# Shaping a minibinder for a FAS1-like dehydratase

The target is a FAS1-like dehydratase domain-containing protein: MTDALDIDHLRQWIGRSEQATDLVTPQLVKGLRATLFLDIGRPAAGDAAPFTAHWCLGQPVYPMDQLGPDGHPTRGGFLPPVPLPRRMWAGGELQFVDTLEVGDEVTRTSTIGDVTIKQGSTGTLCFVTVNHEITTPRGVAIRDRQDIVYRDVPPPSSATAAPTKPAAAPPAAKHRESHLADPVLLFRYSALTFNGHRIHYDRDYVTKVEGYPGLIVHGPMQAALLVEFAAKLKGSAPKTFSYRGVQPLFDGADFSVNANETATGLDLWTANADGVPTMKATAGW

The starting binder is an 89-residue miniprotein: RALIVLDFEGSDKVVAIPVDDDNLDAAVVQSAVDAFEAADDGDGVVTLDEFRKQAEKSPYWPLFSKELNSPIGKSFSPEARLKLTVYWE

Predicted structure:
Amino acid sequence: MTDALDIDHLRQWIGRSEQATDLVTPQLVKGLRATLFLDIGRPAAGDAAPFTAHWCLGQPVYPMDQLGPDGHPTRGGFLPPVPLPRRMWAGGELQFVDTLEVGDEVTRTSTIGDVTIKQGSTGTLCFVTVNHEITTPRGVAIRDRQDIVYRDVPPPSSATAAPTKPAAAPPAAKHRESHLADPVLLFRYSALTFNGHRIHYDRDYVTKVEGYPGLIVHGPMQAALLVEFAAKLKGSAPKTFSYRGVQPLFDGADFSVNANETATGLDLWTANADGVPTMKATAGW
Amino acid sequence: RALIVLDFEGSDKVVAIPVDDDNLDAAVVQSAVDAFEAADDGDGVVTLDEFRKQAEKSPYWPLFSKELNSPIGKSFSPEARLKLTVYWE
């Protein structure tokens, strides 16, 4: 048991890095603009890509026989070999220094920033921070931090009737745009990011194996919509953009992209059809 | 599915509140976030006592109190400073 959670071994991954390179093409930019509900236009060399285009670049490509039953690659390597079966994601932080442009050869350098084991009230947790730096021929463009926790699977619990609470009034939004969470939209984003995770497109899998009521809208797509909305409202890209998931967003109904001005920038969120936030973010200039 | 993590300044221990019911995870998480924000004076850090006072108002208090009253949860003083992070699967 203690050998499976060897912190000294896992911390050897700190400072390990990997690189991926890719090209910002007109077709990628057209596809991403269309998916994020932006004017598609006729992107040409030197034109700015959407602010989260780096999530569509340099994605790992594996043959079908190296994918797991959920559609993700079975192969590890870069992330520390944490022997806890559930990997959970909190969100992240983006720092925008420059834009990606059509024609750029971009490099993502990914580094394990920290690995920490903490004792939780329900068991051991392992926290991993990954820092990505996206560079273009002009230098650093984006710094992108992601925060991950690994946990054990709890024993099956007997169902305990939790109290039901009336839904809180939806947060008021000064700025709002609505879109349908259409399965075609989800397919487009999965294709753009080369993300094979079945929860985004396979209804039998997501409902029968994962137990969710529908297909799940990508967290990164919600963040992408929010950062684009922030830039639209303020007329320029934010300097900083922090985001976190609040609850899953499902296909088949409208969702909204919302923002309010604050003293330091914008508070932003996506909300489901009932007005309940699904992702929250803050943007600063 | 969600995991609510209360991370305490300078500690290698956390109070972790799992919400493994996909039909309730959002409501429980929102209640915990609301309690934290009600206690927060804008720096994103609150004391355990401040968080507990707000969390006791939640209809989900029995779920929060289970972990706050665990041996690990009881090891923290009321003045211990904490941050709240939510992780999703």

The site spans several target strands, which carry Met88, Trp89, Phe127, Val149 and Arg151. Around them lie the target's Lys118 to Thr122 segment, its Gly245 to Pro248 stretch, and a long loop rich in proline and alanine.

All structures and binding effects here are computed predictions, not laboratory measurements. Each mutant is made from, and compared with, the best design so far, called the incumbent.

## The strand beside target Trp89

Does Trp88Ser gain or lose affinity relative to the starting design?

Prediction: It gains affinity. In the binder's third strand, Trp88 lies against target Gly245, Val246 and Gln247 and hydrogen-bonds to the Gly245 backbone. Serine keeps only the backbone bond to target Trp89, and binder Tyr60 also leaves target Pro163. These losses do not explain the gain, but the mutant becomes the incumbent.

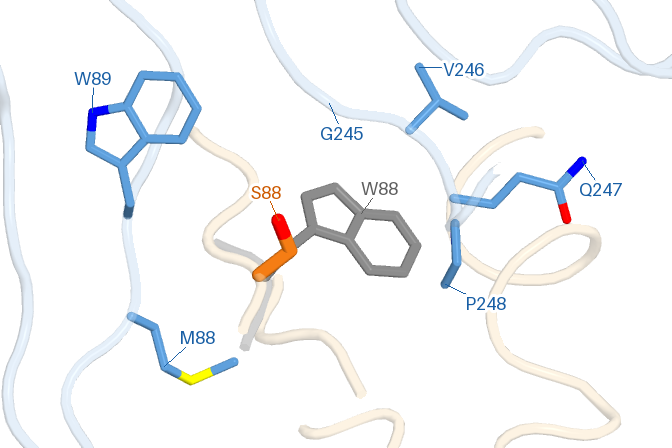
Trp88Ser near target Trp89 and Gly245 to Pro248, with the old side chain gray, the new one orange and target residues blue. In every panel, a dashed line is a polar contact in that particular model; only those that persist from model to model count as bonds in the text.

## Along target Lys118 to Thr122

Does Lys13Glu with Glu67Asp impair binding?

Prediction: No, binding stays about the same. Binder loop residue 13 only grazes the target with either charge. In the third helix, the shorter Asp67 preserves glutamate's hydrogen bond to target Ser121 and rests against that residue. Binder Asp22 loses contact with target Tyr212. Neither mutation is kept.

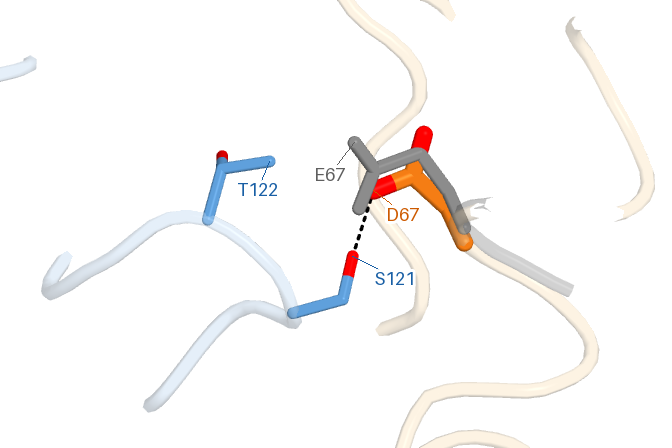
Glu67Asp beside target Ser121 and Thr122.

Is Asp7Val better, worse or a tie?

Prediction: Worse. Asp7, in the binder's first strand, forms a salt bridge with target Lys118. Uncharged valine hardly reaches that lysine, so the lost charge pair is the likely cost. Asp7 stays.

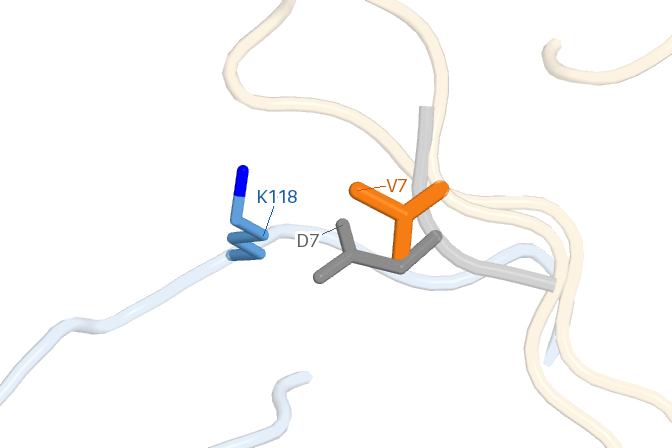
Asp7Val beside target Lys118.

What is the verdict on Glu67Leu?

Prediction: Neutral; binding is flat. Leucine gives up the hydrogen bond to target Ser121 and merely brushes Ser121 and Thr122. Since glutamate, aspartate and leucine all fare similarly, that bond seems dispensable. The incumbent keeps Glu67.

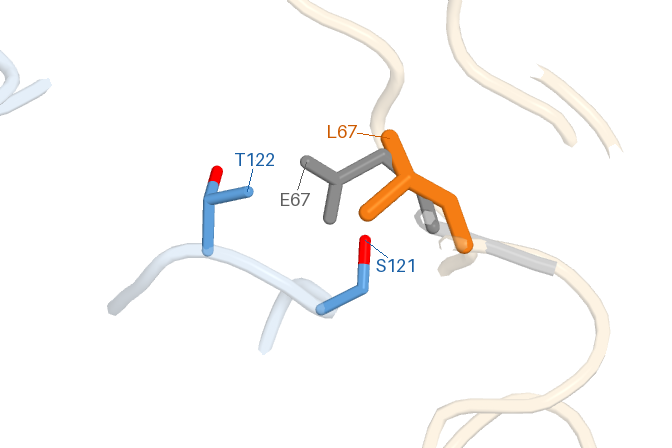
Glu67Leu beside target Ser121 and Thr122.

Is affinity gained or lost with Val14Asn and Ile72His?

Prediction: A great deal is lost. Binder loop residue Val14 sits against target Lys118 and Phe127, with backbone hydrogen bonds to Gln119 and Ser121. Ile72, in the binder's fourth helix, covers target Gln119 to Ser121. The mutant cannot be placed reliably on the target. Polar side chains may suit these close contacts poorly, though neither mutation can be blamed alone. Both are dropped.

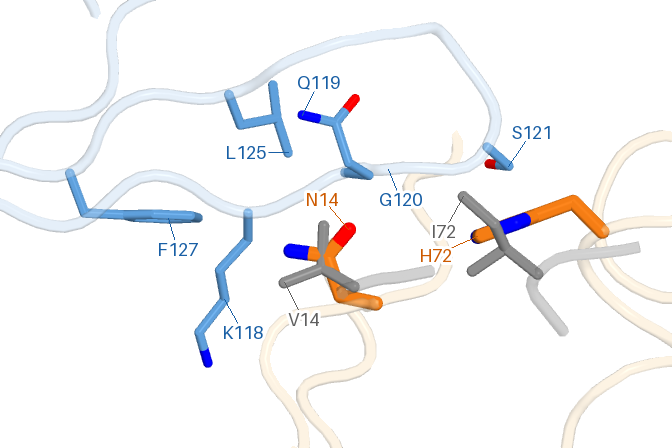
Val14Asn and Ile72His with target Lys118 to Ser121, Leu125 and Phe127.

## From the binder's second strand to its first helix

Do Asp20Gly and Ala26Tyr together weaken binding?

Prediction: No, they improve it. Glycine in the binder's loop surrenders Asp20's salt bridge to target Arg151 and its contact with Pro154, but neighbouring binder Asp21 now pairs with target Arg86 and Arg151. In the first helix, Tyr26 keeps alanine's contact with target Gln247 and extends to Pro248, a natural partner for an aromatic ring. Binder Leu3 also reaches target Val149, while some contacts lapse, including binder Ile72's with target Ser121. Either mutation could be responsible, and both carry forward.

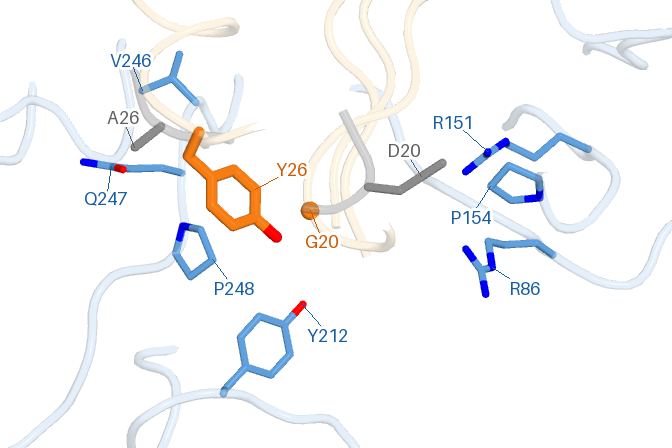
Asp20Gly and Ala26Tyr among target Arg86, Arg151, Pro154, Gln247 and Pro248.

Better, worse or a tie: where does Val15Ile land?

Prediction: Better. Val15, in the binder's second strand, only skims target Ser121, and isoleucine has no lasting target contact. Binder Ile72 does regain Ser121, so the extra methyl group may act indirectly, by adjusting the binder's own packing. Ile15 joins the incumbent.

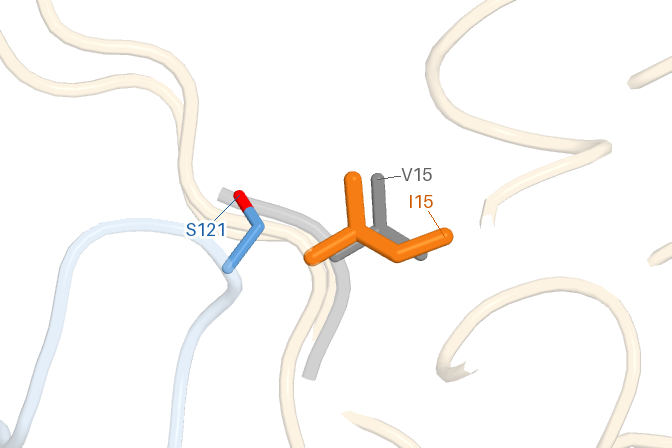
Val15Ile near target Ser121.

How should Asp22Pro be judged?

Prediction: Unfavourable; binding goes down. This binder loop position has only glancing contacts, with target Ser157 before and Tyr212 and Gln247 after. Elsewhere, binder Tyr26 gains target Val276 and Pro277, but binder Arg1, Leu3 and Pro18 lose target Tyr212, Val149 and Pro154, respectively. Proline restricts the backbone and may shift how the binder sits. Asp22 stays.

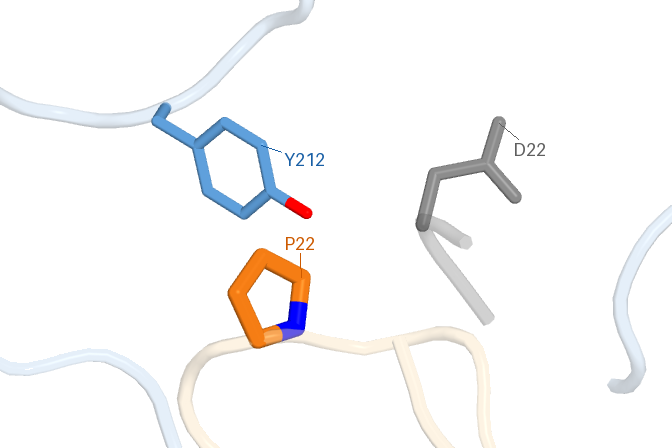
Asp22Pro near target Tyr212, with the old binder laid onto the new pose.

Does Tyr26Arg raise or lower affinity?

Prediction: It lowers affinity sharply. Arginine still meets target Gln247 but trades Pro248 for Phe250, and binder Leu3, Pro18 and Tyr60 all lose contacts. Earlier incumbents manage with alanine here, so the long, charged side chain may be a liability beyond the loss of the ring. Tyr26 remains.

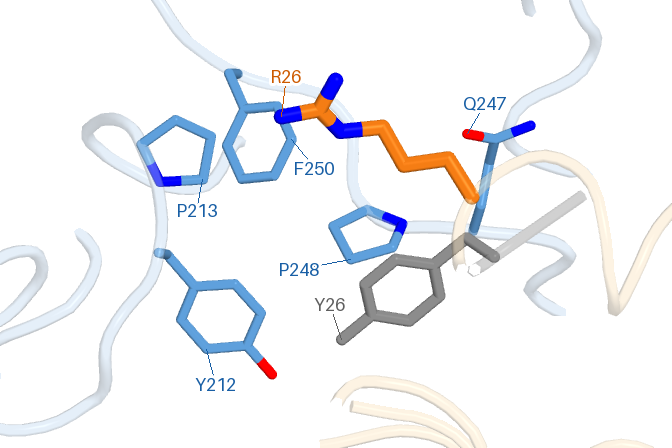
Tyr26Arg among target Tyr212, Gln247, Pro248 and Phe250.

## The binder's sheet and adjoining loops

Does Leu3His impair binding?

Prediction: Yes, severely. Leu3, in the binder's first strand, nestles against target Met88, Val149 and Arg151. With histidine, no dependable bound arrangement emerges. A flat, polar ring probably fits this largely greasy patch poorly. Leu3 is retained.

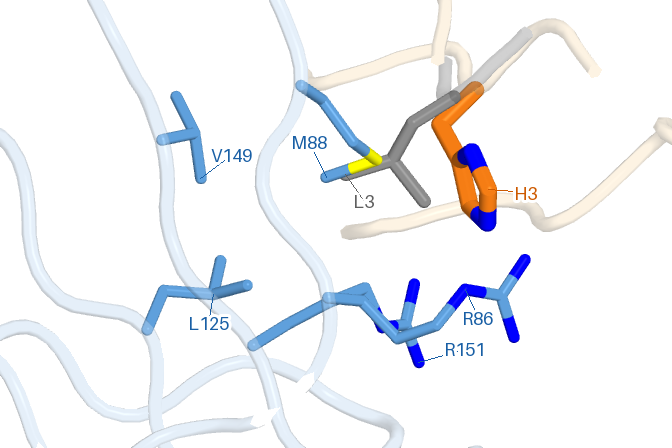
Leu3His with target Arg86, Met88, Leu125, Val149 and Arg151.

Is Asp22Pro with Asp25Glu better, worse or level?

Prediction: Far worse. In the binder's loop, Pro22 lacks aspartate's faint contact with target Ser157, while residue 25 goes from no stable contact to grazing target Val246. The first helix picks up contacts, but binder Arg1 loses its salt bridge and hydrogen bond to target Glu210. The drop exceeds that for proline alone, suggesting Glu25 adds harm in this pairing. Neither is kept.

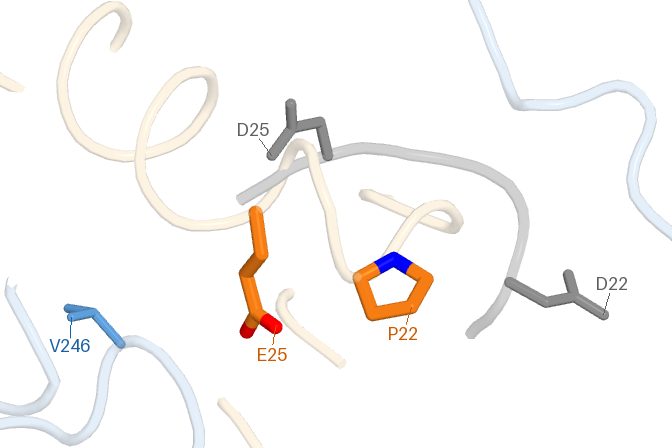
Asp22Pro and Asp25Glu with target Val246, the old binder superimposed on the new pose.

What verdict goes to Asp12Gly with Val86Leu?

Prediction: Unfavourable; binding falls. Gly12 preserves the binder loop's backbone bond to target Gln119. In the third strand, Val86 lightly touches target Trp89 to Gly91 and Gly245, whereas leucine leans on Arg244. Binder Val5 loses target Phe127, and binder Pro18 loses target Thr122. A looser loop or a displaced strand could be the cause. The incumbent stands.

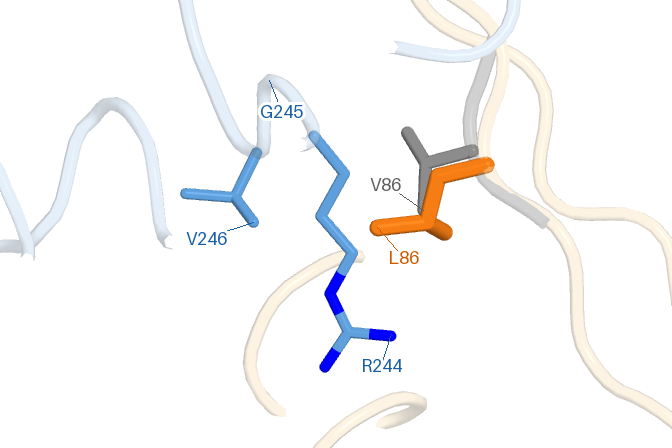
Val86Leu beside target Arg244, Gly245 and Val246.

Does Leu3Lys gain or lose affinity against the incumbent?

Prediction: It loses heavily. Leucine's fit against target Met88, Val149 and Arg151 gives way to a complex too uncertain to interpret. A positive charge on a nonpolar patch, next to an arginine, is a plausible reason. The mutation is discarded.

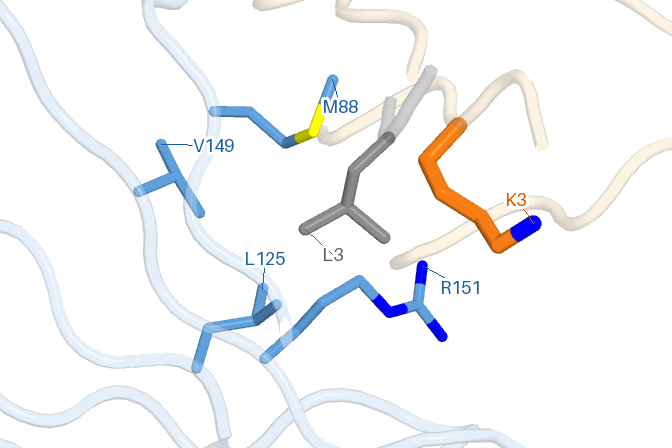
Leu3Lys with target Met88, Leu125, Val149 and Arg151.

Is binding impaired by Leu3Gln plus Leu63Ile?

Prediction: Yes, it is impaired. Binder Gln3 hydrogen-bonds to target Arg151 and meets Leu125, but leaves Met88 and Val149. In the binder's third helix, Ile63 loosens leucine's contact with target Ala161. The effects cannot be separated, although the result fits a nonpolar preference at position 3. Both leucines stay.

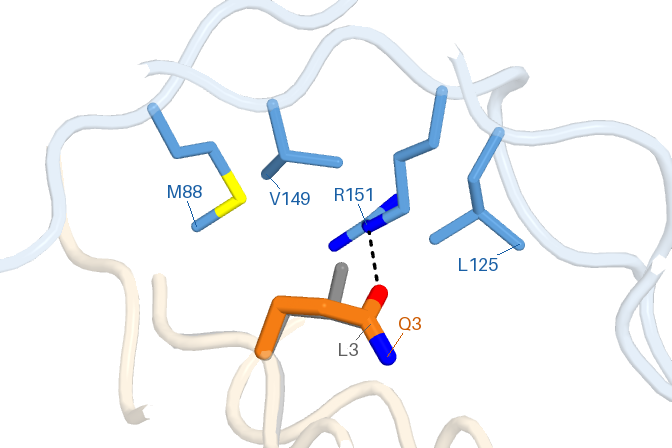
Leu3Gln with target Met88, Leu125, Val149 and Arg151.

## Along target Gly245 to Pro248

Does Gln30Tyr with Ser88Trp come out better, worse or tied?

Prediction: Better. In the binder's first helix, Tyr30 keeps glutamine's contact with target Val246, adds a backbone hydrogen bond to it and reaches Pro277. The restored binder Trp88 retains serine's backbone bond to target Trp89, bonds to the Gly245 backbone and covers Gly245 to Pro248. Binder Tyr26 leaves target Gln247 and hydrogen-bonds to Tyr212.

Serine beats tryptophan in the starting design, so tryptophan may depend on its new neighbours, or Tyr30 may supply the gain. Both mutations enter the incumbent.

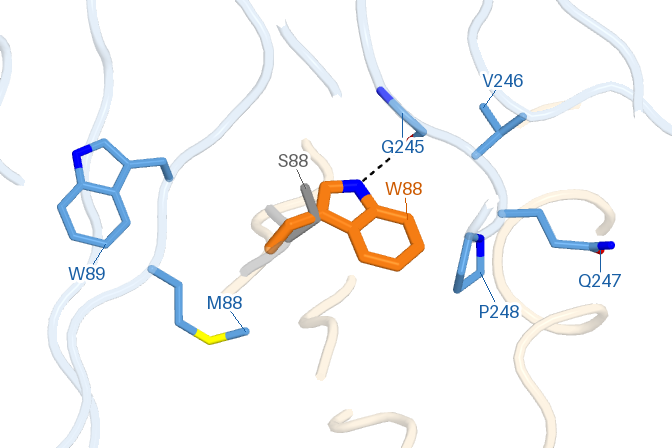
Ser88Trp with target Met88, Trp89 and Gly245 to Pro248.

What is the verdict on Trp88Phe?

Prediction: Unfavourable; binding drops. Phenylalanine covers the same target residues and keeps the backbone bond to Trp89, but it lacks tryptophan's ring NH and loses the hydrogen bond to Gly245. Serine does well without that bond earlier, so it may matter chiefly when a bulky ring occupies this space. Trp88 stays.

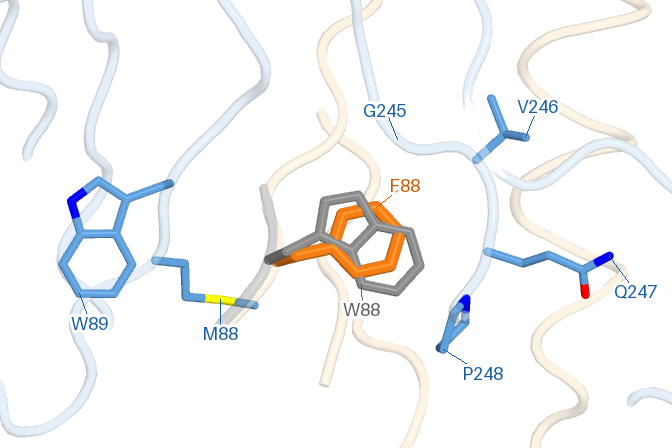
Trp88Phe with target Met88, Trp89 and Gly245 to Pro248.

## The whole interface

The best design is the Gln30Tyr and Ser88Trp mutant, predicted to bind far better than the start, with a confidently modelled interface. Its net changes are Val15Ile, Asp20Gly, Ala26Tyr and Gln30Tyr.

Its sequence is: RALIVLDFEGSDKVIAIPVGDDNLDYAVVYSAVDAFEAADDGDGVVTLDEFRKQAEKSPYWPLFSKELNSPIGKSFSPEARLKLTVYWE

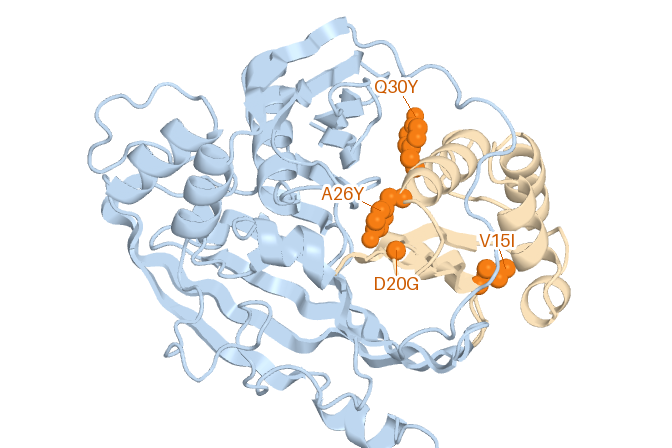
The final complex, with the target pale blue, the binder pale orange and side chains that differ from the start as orange spheres.

The predictions favour a binder with a nonpolar centre: leucine at position 3 against target Met88, and probably nonpolar residues at 14 and 72 along target Lys118 to Ser121. Binder Tyr87, never varied, lies across the target strands, while the backbones of binder residues 12, 14 and 88 pair with the target's.

Near target Gly245 to Pro248, they favour tyrosines at binder positions 26 and 30, though each arrives with a second mutation, and in that setting tryptophan over phenylalanine at 88. Acidic side chains suit the target's basic residues, with binder Asp7 facing Lys118 and binder Asp21 facing Arg86 and Arg151. Isoleucine is preferred to valine at binder position 15, while position 67 tolerates change.

The changes they disfavour in the binder are polar or charged residues at 3, polar replacements at 14 and 72 together, valine at 7, proline at 22, arginine at 26, and glycine at 12 combined with leucine at 86.